Q: The target is a trafficking protein particle complex subunit from Arthropoda.

Target sequence: MSRQASRLDAKKVNSEFLTLTYGALVTQMLRDFENAEDVNKQLERIGYNMGMRLIEDFLARTSAPRCLEMRETADRIQQAFRIYLNIQPTISNWSPASDEFSLVFDSNPLTEFVELPPDLTNLRYSAILSGCIRGALEMVQLEVQCWFVQDQLKGDNVTELRVKFVRRLEEVIPAGED

Starting binder sequence: MKYSFSSFADAFFDDIEEFFDEEENINPNYKKVAKELKKFYEEQKKLLEQGKSFSNEQISKIIKFLIEQAKKQ

A: All structures and binding outcomes here are computed predictions, not laboratory measurements.

Q: How does a candidate with p.Asp15Gln, p.Glu18Asp and p.Asn56Met fare?

A: It is expected to be a much weaker binder. In the binder's first helix, Asp15 and Glu18 both form salt bridges with target Arg53. Neutral Gln15 still touches target Asn49 and Met50 but loses its bridge and a backbone hydrogen bond, while the shorter Asp18 makes no lasting contact. In the third helix, Met56 rests against target Glu16 without the hydrogen bond Asn56 provides. These polar losses plausibly explain the result, and the starting design remains the parent sequence.

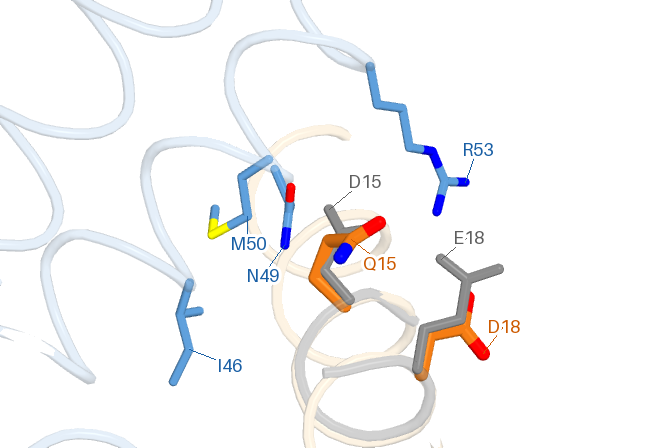
The changes p.Asp15Gln and p.Glu18Asp near target Asn49, Met50 and Arg53, with old side chains gray, new ones orange and target residues blue. Dashes in these pictures mark polar contacts in a single prediction; the text counts only contacts that most of the models share.

Q: What about p.Ile63Arg?

A: This is predicted to be severely damaging. Ile63, in the binder's third helix, lies against target Leu20 and Thr21, a largely nonpolar patch that probably suits a long, charged arginine poorly. The candidate cannot be placed reliably on the target, so its new contacts are unknown.

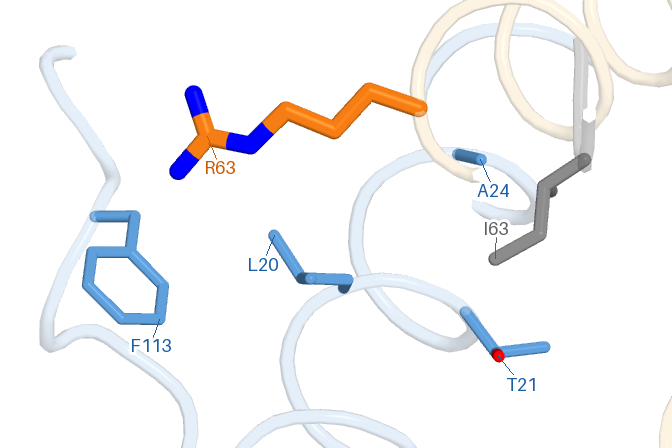
The change p.Ile63Arg near target Leu20, Thr21 and Ala24.

Q: And p.Tyr3Ala, p.Phe12His and p.Phe19Leu together?

A: The modelled interaction gets far weaker, with no dependable binding arrangement. In the binder's first helix, Phe12 nestles among target Leu18, Tyr22, Met50 and Ile128, and Phe19 covers target Arg45 and Ile46. Binder Tyr3, in the opening loop, has no persistent contact. Losing the phenylalanines seems the likelier cause, though this candidate cannot separate the effects.

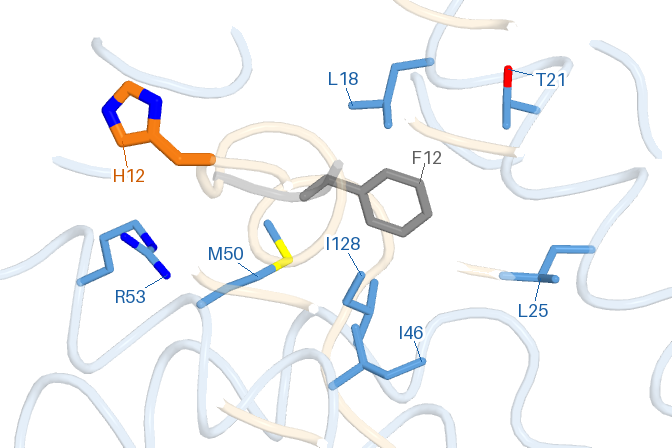
The change p.Phe12His near target Leu18, Met50 and Ile128.

Q: What happens with p.Phe40Tyr, p.Tyr41His and p.Ile63Ala?

A: They are predicted to destabilize the complex greatly, leaving its geometry uncertain. Phe40 and Tyr41, in the binder's second helix, both meet target Phe17. More polar rings could disturb that aromatic cluster, and alanine could leave a gap beside target Leu20 and Thr21.

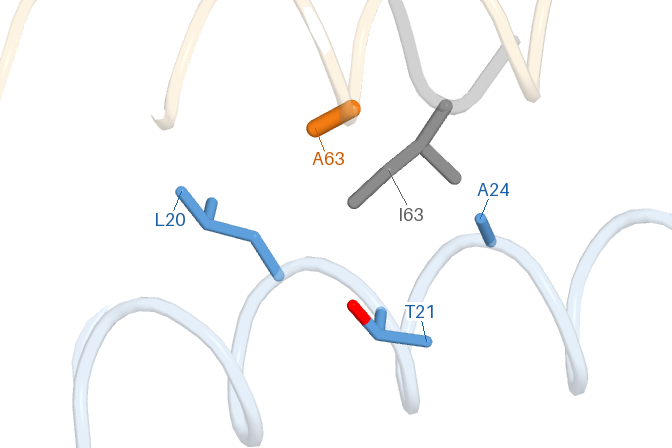
The change p.Ile63Ala beside target Leu20, Thr21 and Ala24.

Q: How about p.Asp14Met, p.Asp15Glu and p.Ser53Gly?

A: A far weaker binder is expected. Binder Asp14 only grazes target Arg53, as the binder's loop residue Ser53 does target Val13, whereas Asp15 is closely engaged. Glutamate keeps its charge but adds length, which might spoil the fit against target Met50 and Arg53. Without a trustworthy model of the new complex, that remains a guess.

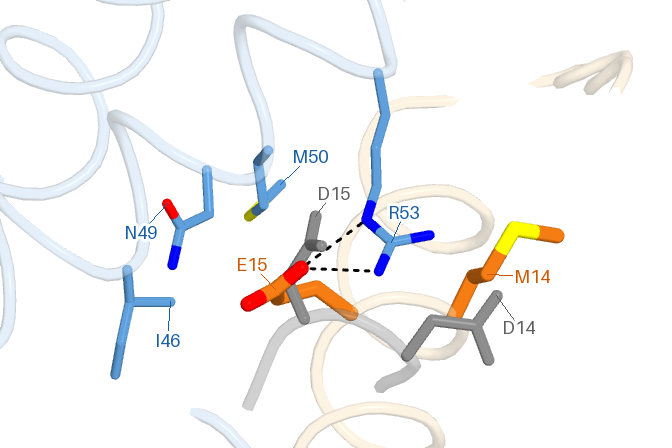
The changes p.Asp15Glu and p.Asp14Met near target Asn49, Met50 and Arg53.

Q: What does p.Lys71Glu do?

A: It is predicted to be highly damaging. Lys71, late in the binder's third helix, touches target Gln28 and forms a salt bridge with target Asp32. No clear placement emerges for the candidate, but reversing the charge would presumably turn that attraction into repulsion.

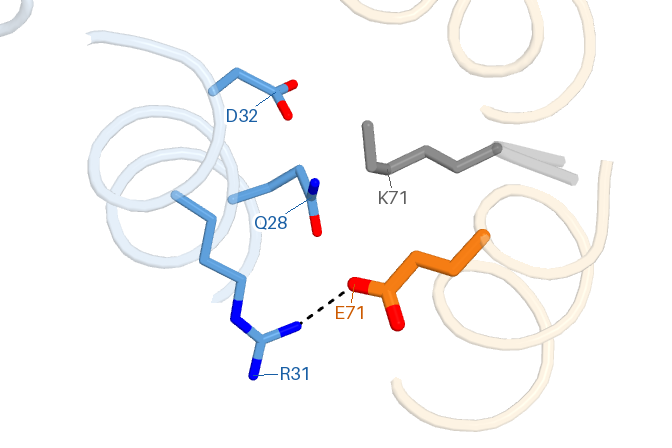
The change p.Lys71Glu near target Gln28, Arg31 and Asp32.

Q: And p.Phe12His by itself?

A: That alone makes the modelled interaction much weaker and the binder's position uncertain. The target pocket of Leu18, Tyr22, Met50 and Ile128 is mostly hydrophobic. Histidine is smaller than phenylalanine, and burying its polar nitrogens there is probably costly. This change could be enough to explain the earlier triple candidate containing it.

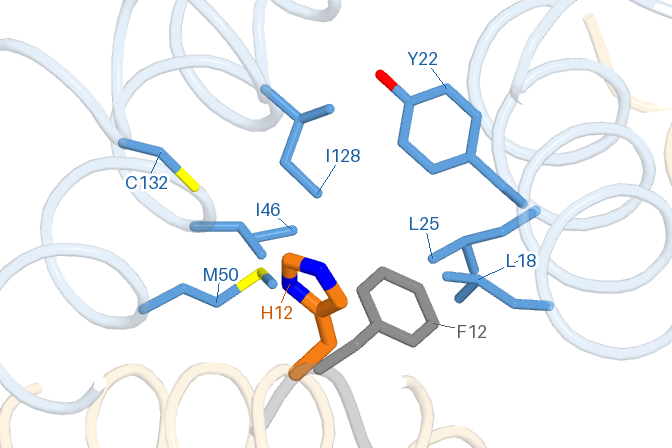
The change p.Phe12His among target Leu18, Tyr22, Met50 and Ile128.

Q: What about p.Glu23Asp?

A: This is predicted to be advantageous, and the candidate becomes the parent sequence. In the loop after the binder's first helix, both acids form a salt bridge with target Arg45. Elsewhere, binder Phe5 and Phe13 gain contact with target Leu18, and binder Phe12 with target Leu25, while other contacts lapse, including binder Phe20 with target Ile46. The shorter side chain may let the helix settle differently, but the contacts offer no clear explanation.

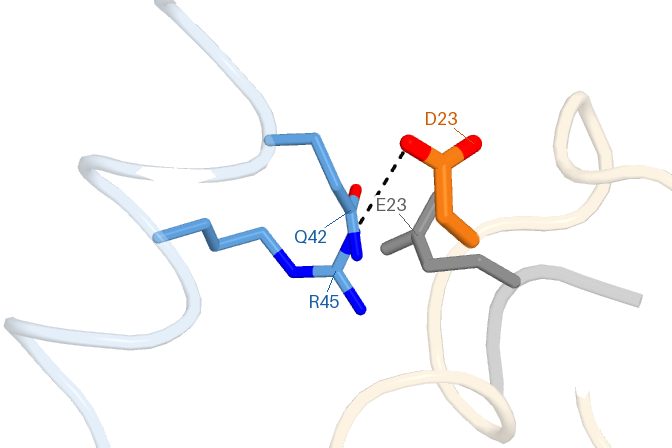
The change p.Glu23Asp near target Gln42 and Arg45.

Q: How do p.Lys2Val, p.Lys72Met and p.Gln73Met compare with that parent sequence?

A: They are predicted to destabilize the complex severely, and no reliable arrangement emerges. All sit at the binder's ends: Lys2 just brushes target Lys11, and the other two have no regular target partner. Those contacts do not explain the result.

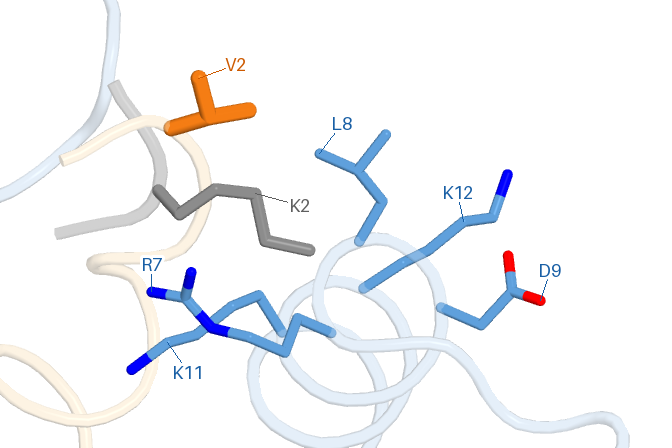
The change p.Lys2Val near target Asp9, Lys11 and Lys12.

Q: What is the prediction for p.Tyr3Glu, p.Phe65Leu and p.Gln69Leu?

A: This candidate is expected to be a much weaker binder, with no settled position on the target. Binder Tyr3 only skims target Arg61 and Ile83, while Phe65 and Gln69, in the binder's third helix, make no sustained target contact. An effect on the binder's own fold is possible, but the interface gives no answer.

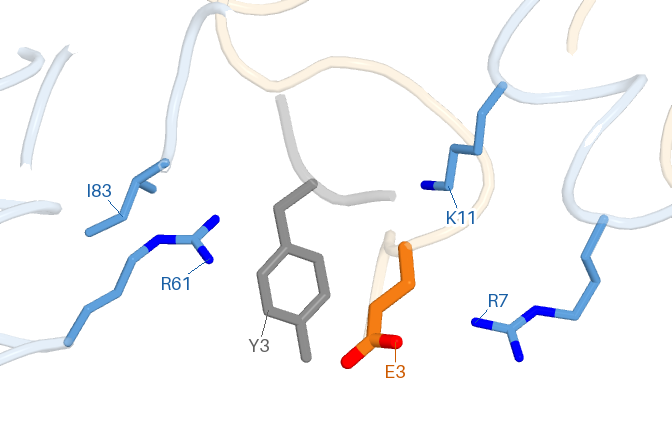
The change p.Tyr3Glu near target Lys11, Arg61 and Ile83.

Q: And p.Gln73Met alone?

A: The modelled interaction gets far weaker, and the binding geometry is unresolved. The binder's terminal Gln73 has no stable target contact to lose, so the cause is unclear.

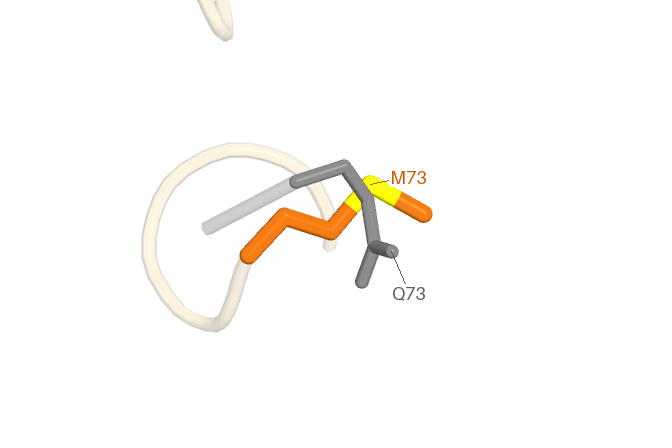
The change p.Gln73Met, with no target residue close enough to draw.

Q: What comes of p.Phe5Arg, p.Glu22Pro and p.Leu48Phe?

A: The combination is predicted to be very damaging. In the binder's loops, Phe5 lies against target Ser15, Leu18, Leu85 and Pro109, and Glu22 pairs with target Arg45. Leu48, in its second helix, meets target Ala10 and Val13. Arginine brings charge to a mostly nonpolar patch, proline removes an acid and restricts the backbone, and phenylalanine adds bulk. Any could contribute, and the new contacts cannot be assigned.

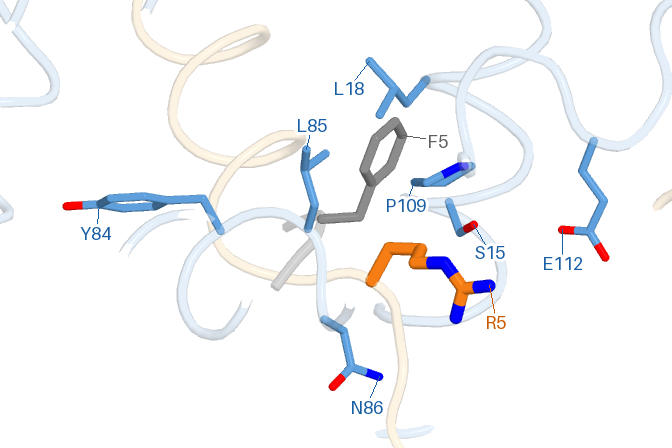
The change p.Phe5Arg near target Leu18, Leu85 and Pro109.

Q: How about p.Phe5Glu, p.Phe13Pro and p.Ile63Leu?

A: Strong destabilization of the complex is predicted, without a credible bound structure. Binder Phe13 contacts target Phe17, Leu18 and Thr21. Proline removes that ring and tends to break helices, making it a reasonable suspect within the first helix, although the other changes may also matter.

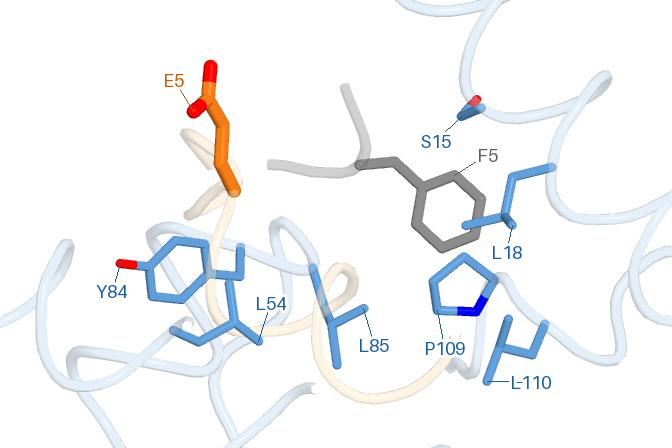
The change p.Phe5Glu near target Ser15, Leu18, Leu85 and Pro109.

Q: What about p.Phe20Tyr, p.Asp23Glu and p.Tyr30His?

A: The modelled interaction becomes much weaker, and the new interface is undetermined. Tyr30, in the binder's second helix, hydrogen bonds to target Asp32 and the backbone of target Gln28 and Met29, partners that a shorter histidine may not reach. Binder Phe20 touches target Met29, where an added hydroxyl may fit poorly. The candidate also undoes the earlier change at position 23, so blame cannot be apportioned.

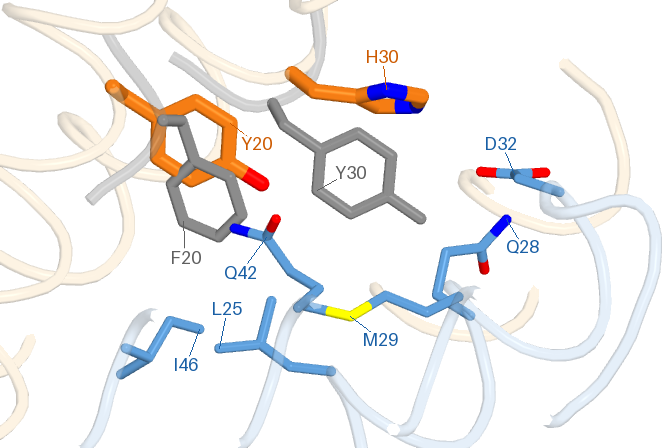
The changes p.Tyr30His and p.Phe20Tyr near target Gln28, Met29, Asp32 and Ile46.

Q: What does p.Asp23Arg do?

A: It is predicted to be heavily damaging. Binder Asp23 forms a salt bridge with target Arg45, whereas Arg23 puts a positive charge beside it. Contacts also shift elsewhere, with binder Phe8 leaving target Cys132, for example. Repulsion is the simplest reading, consistent with both acids being able to pair here.

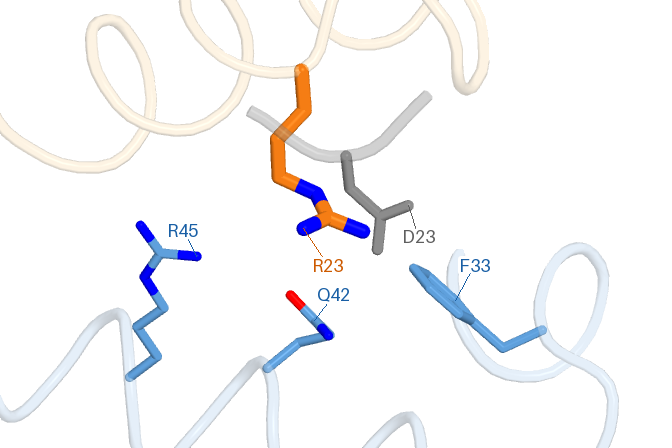
The change p.Asp23Arg near target Phe33, Gln42 and Arg45.

Q: How does a candidate with p.Phe13Leu, p.Leu37Gln and p.Ile67Met fare?

A: It is expected to be a far weaker binder. The changes fall in all three binder helices: Phe13 meets target Phe17, Leu18 and Thr21, Leu37 lies against target Thr21 and Leu25, and Ile67 touches target Ala24 and Gln28. Losing a ring, adding a polar amide and swapping a branched side chain for a flexible one could each loosen this largely nonpolar packing, but the candidate's placement is too uncertain to tell.

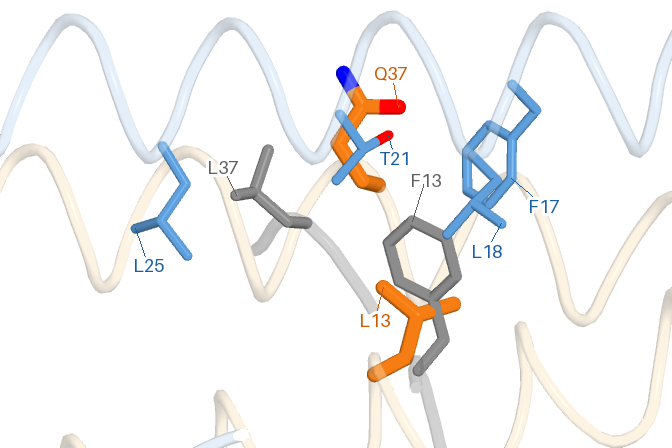
The changes p.Leu37Gln and p.Phe13Leu near target Phe17, Leu18, Thr21 and Leu25.

Q: And p.Tyr3Glu, p.Phe5Gln and p.Asp15Ser?

A: Together they are predicted to stabilize the complex, so this candidate becomes the parent sequence. Binder Ser15 gives up aspartate's salt bridge with target Arg53, but hydrogen bonds to the backbone of target Ile46 and Met50 and sits against Asn49 and Met50. Nearby, binder Ile16 gains contact with target Ile46, and binder Phe19 with target Gln42 and Arg45.

The binder's opening loop gives up contacts: Glu3 has no steady partner, Gln5 leaves phenylalanine's patch and merely brushes target Lys11 and Arg61, and Ser7 loses its hydrogen bond to target Arg61. A small serine may let the first helix sit closer, which would fit the poor showing of candidates with glutamine or glutamate there. None of these changes appears alone, however, so the credit stays with the combination.

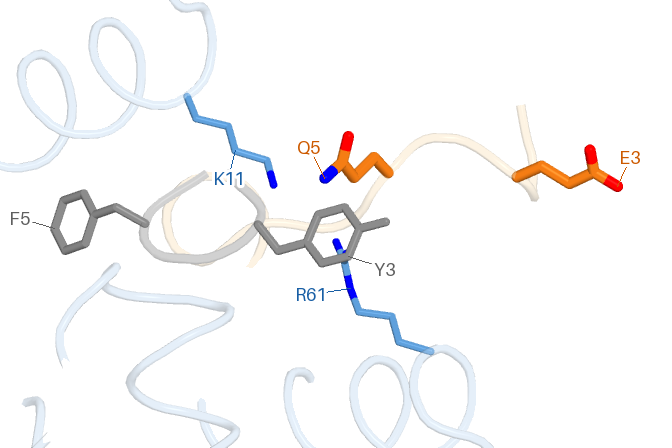
The changes p.Phe5Gln and p.Tyr3Glu near target Lys11 and Arg61.

Q: Which design comes out best overall?

A: The one carrying p.Tyr3Glu, p.Phe5Gln, p.Asp15Ser and p.Glu23Asp. It is expected to be a stronger binder than the starting design, and its interface is modelled with confidence.

Final binder sequence: MKESQSSFADAFFDSIEEFFDEDENINPNYKKVAKELKKFYEEQKKLLEQGKSFSNEQISKIIKFLIEQAKKQ

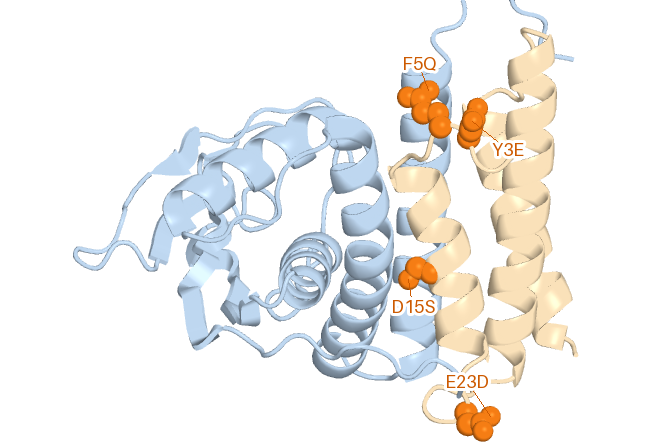
The whole final complex, with the target pale blue, the binder pale orange and the side chains that differ from the start as orange spheres.

Q: What does this target want from a binder?

A: The predictions favor a hydrophobic center, with binder Phe8 and Phe12 against target Leu18 and Met50, binder Phe13, Phe40 and Tyr41 around target Phe17, and nonpolar binder Leu37 and Ile63 beside target Thr21. Of these, only positions 12 and 63 are probed by single changes.

Around that center, they favor matched polar partners: binder Lys71 and Tyr30 for target Asp32, binder Glu18 for target Arg53, and binder Asn56 for target Glu16. Aspartate is preferred at binder position 23, although its salt bridge with target Arg45 is not among the final design's steady contacts. A small hydrogen-bonding serine suits position 15, at least alongside the changes in the opening loop.

The predictions argue against histidine at binder position 12, arginine at 63, and like charges facing target Arg45 or Asp32. Even a position with no steady target contact, such as binder Gln73, cannot be assumed free to change.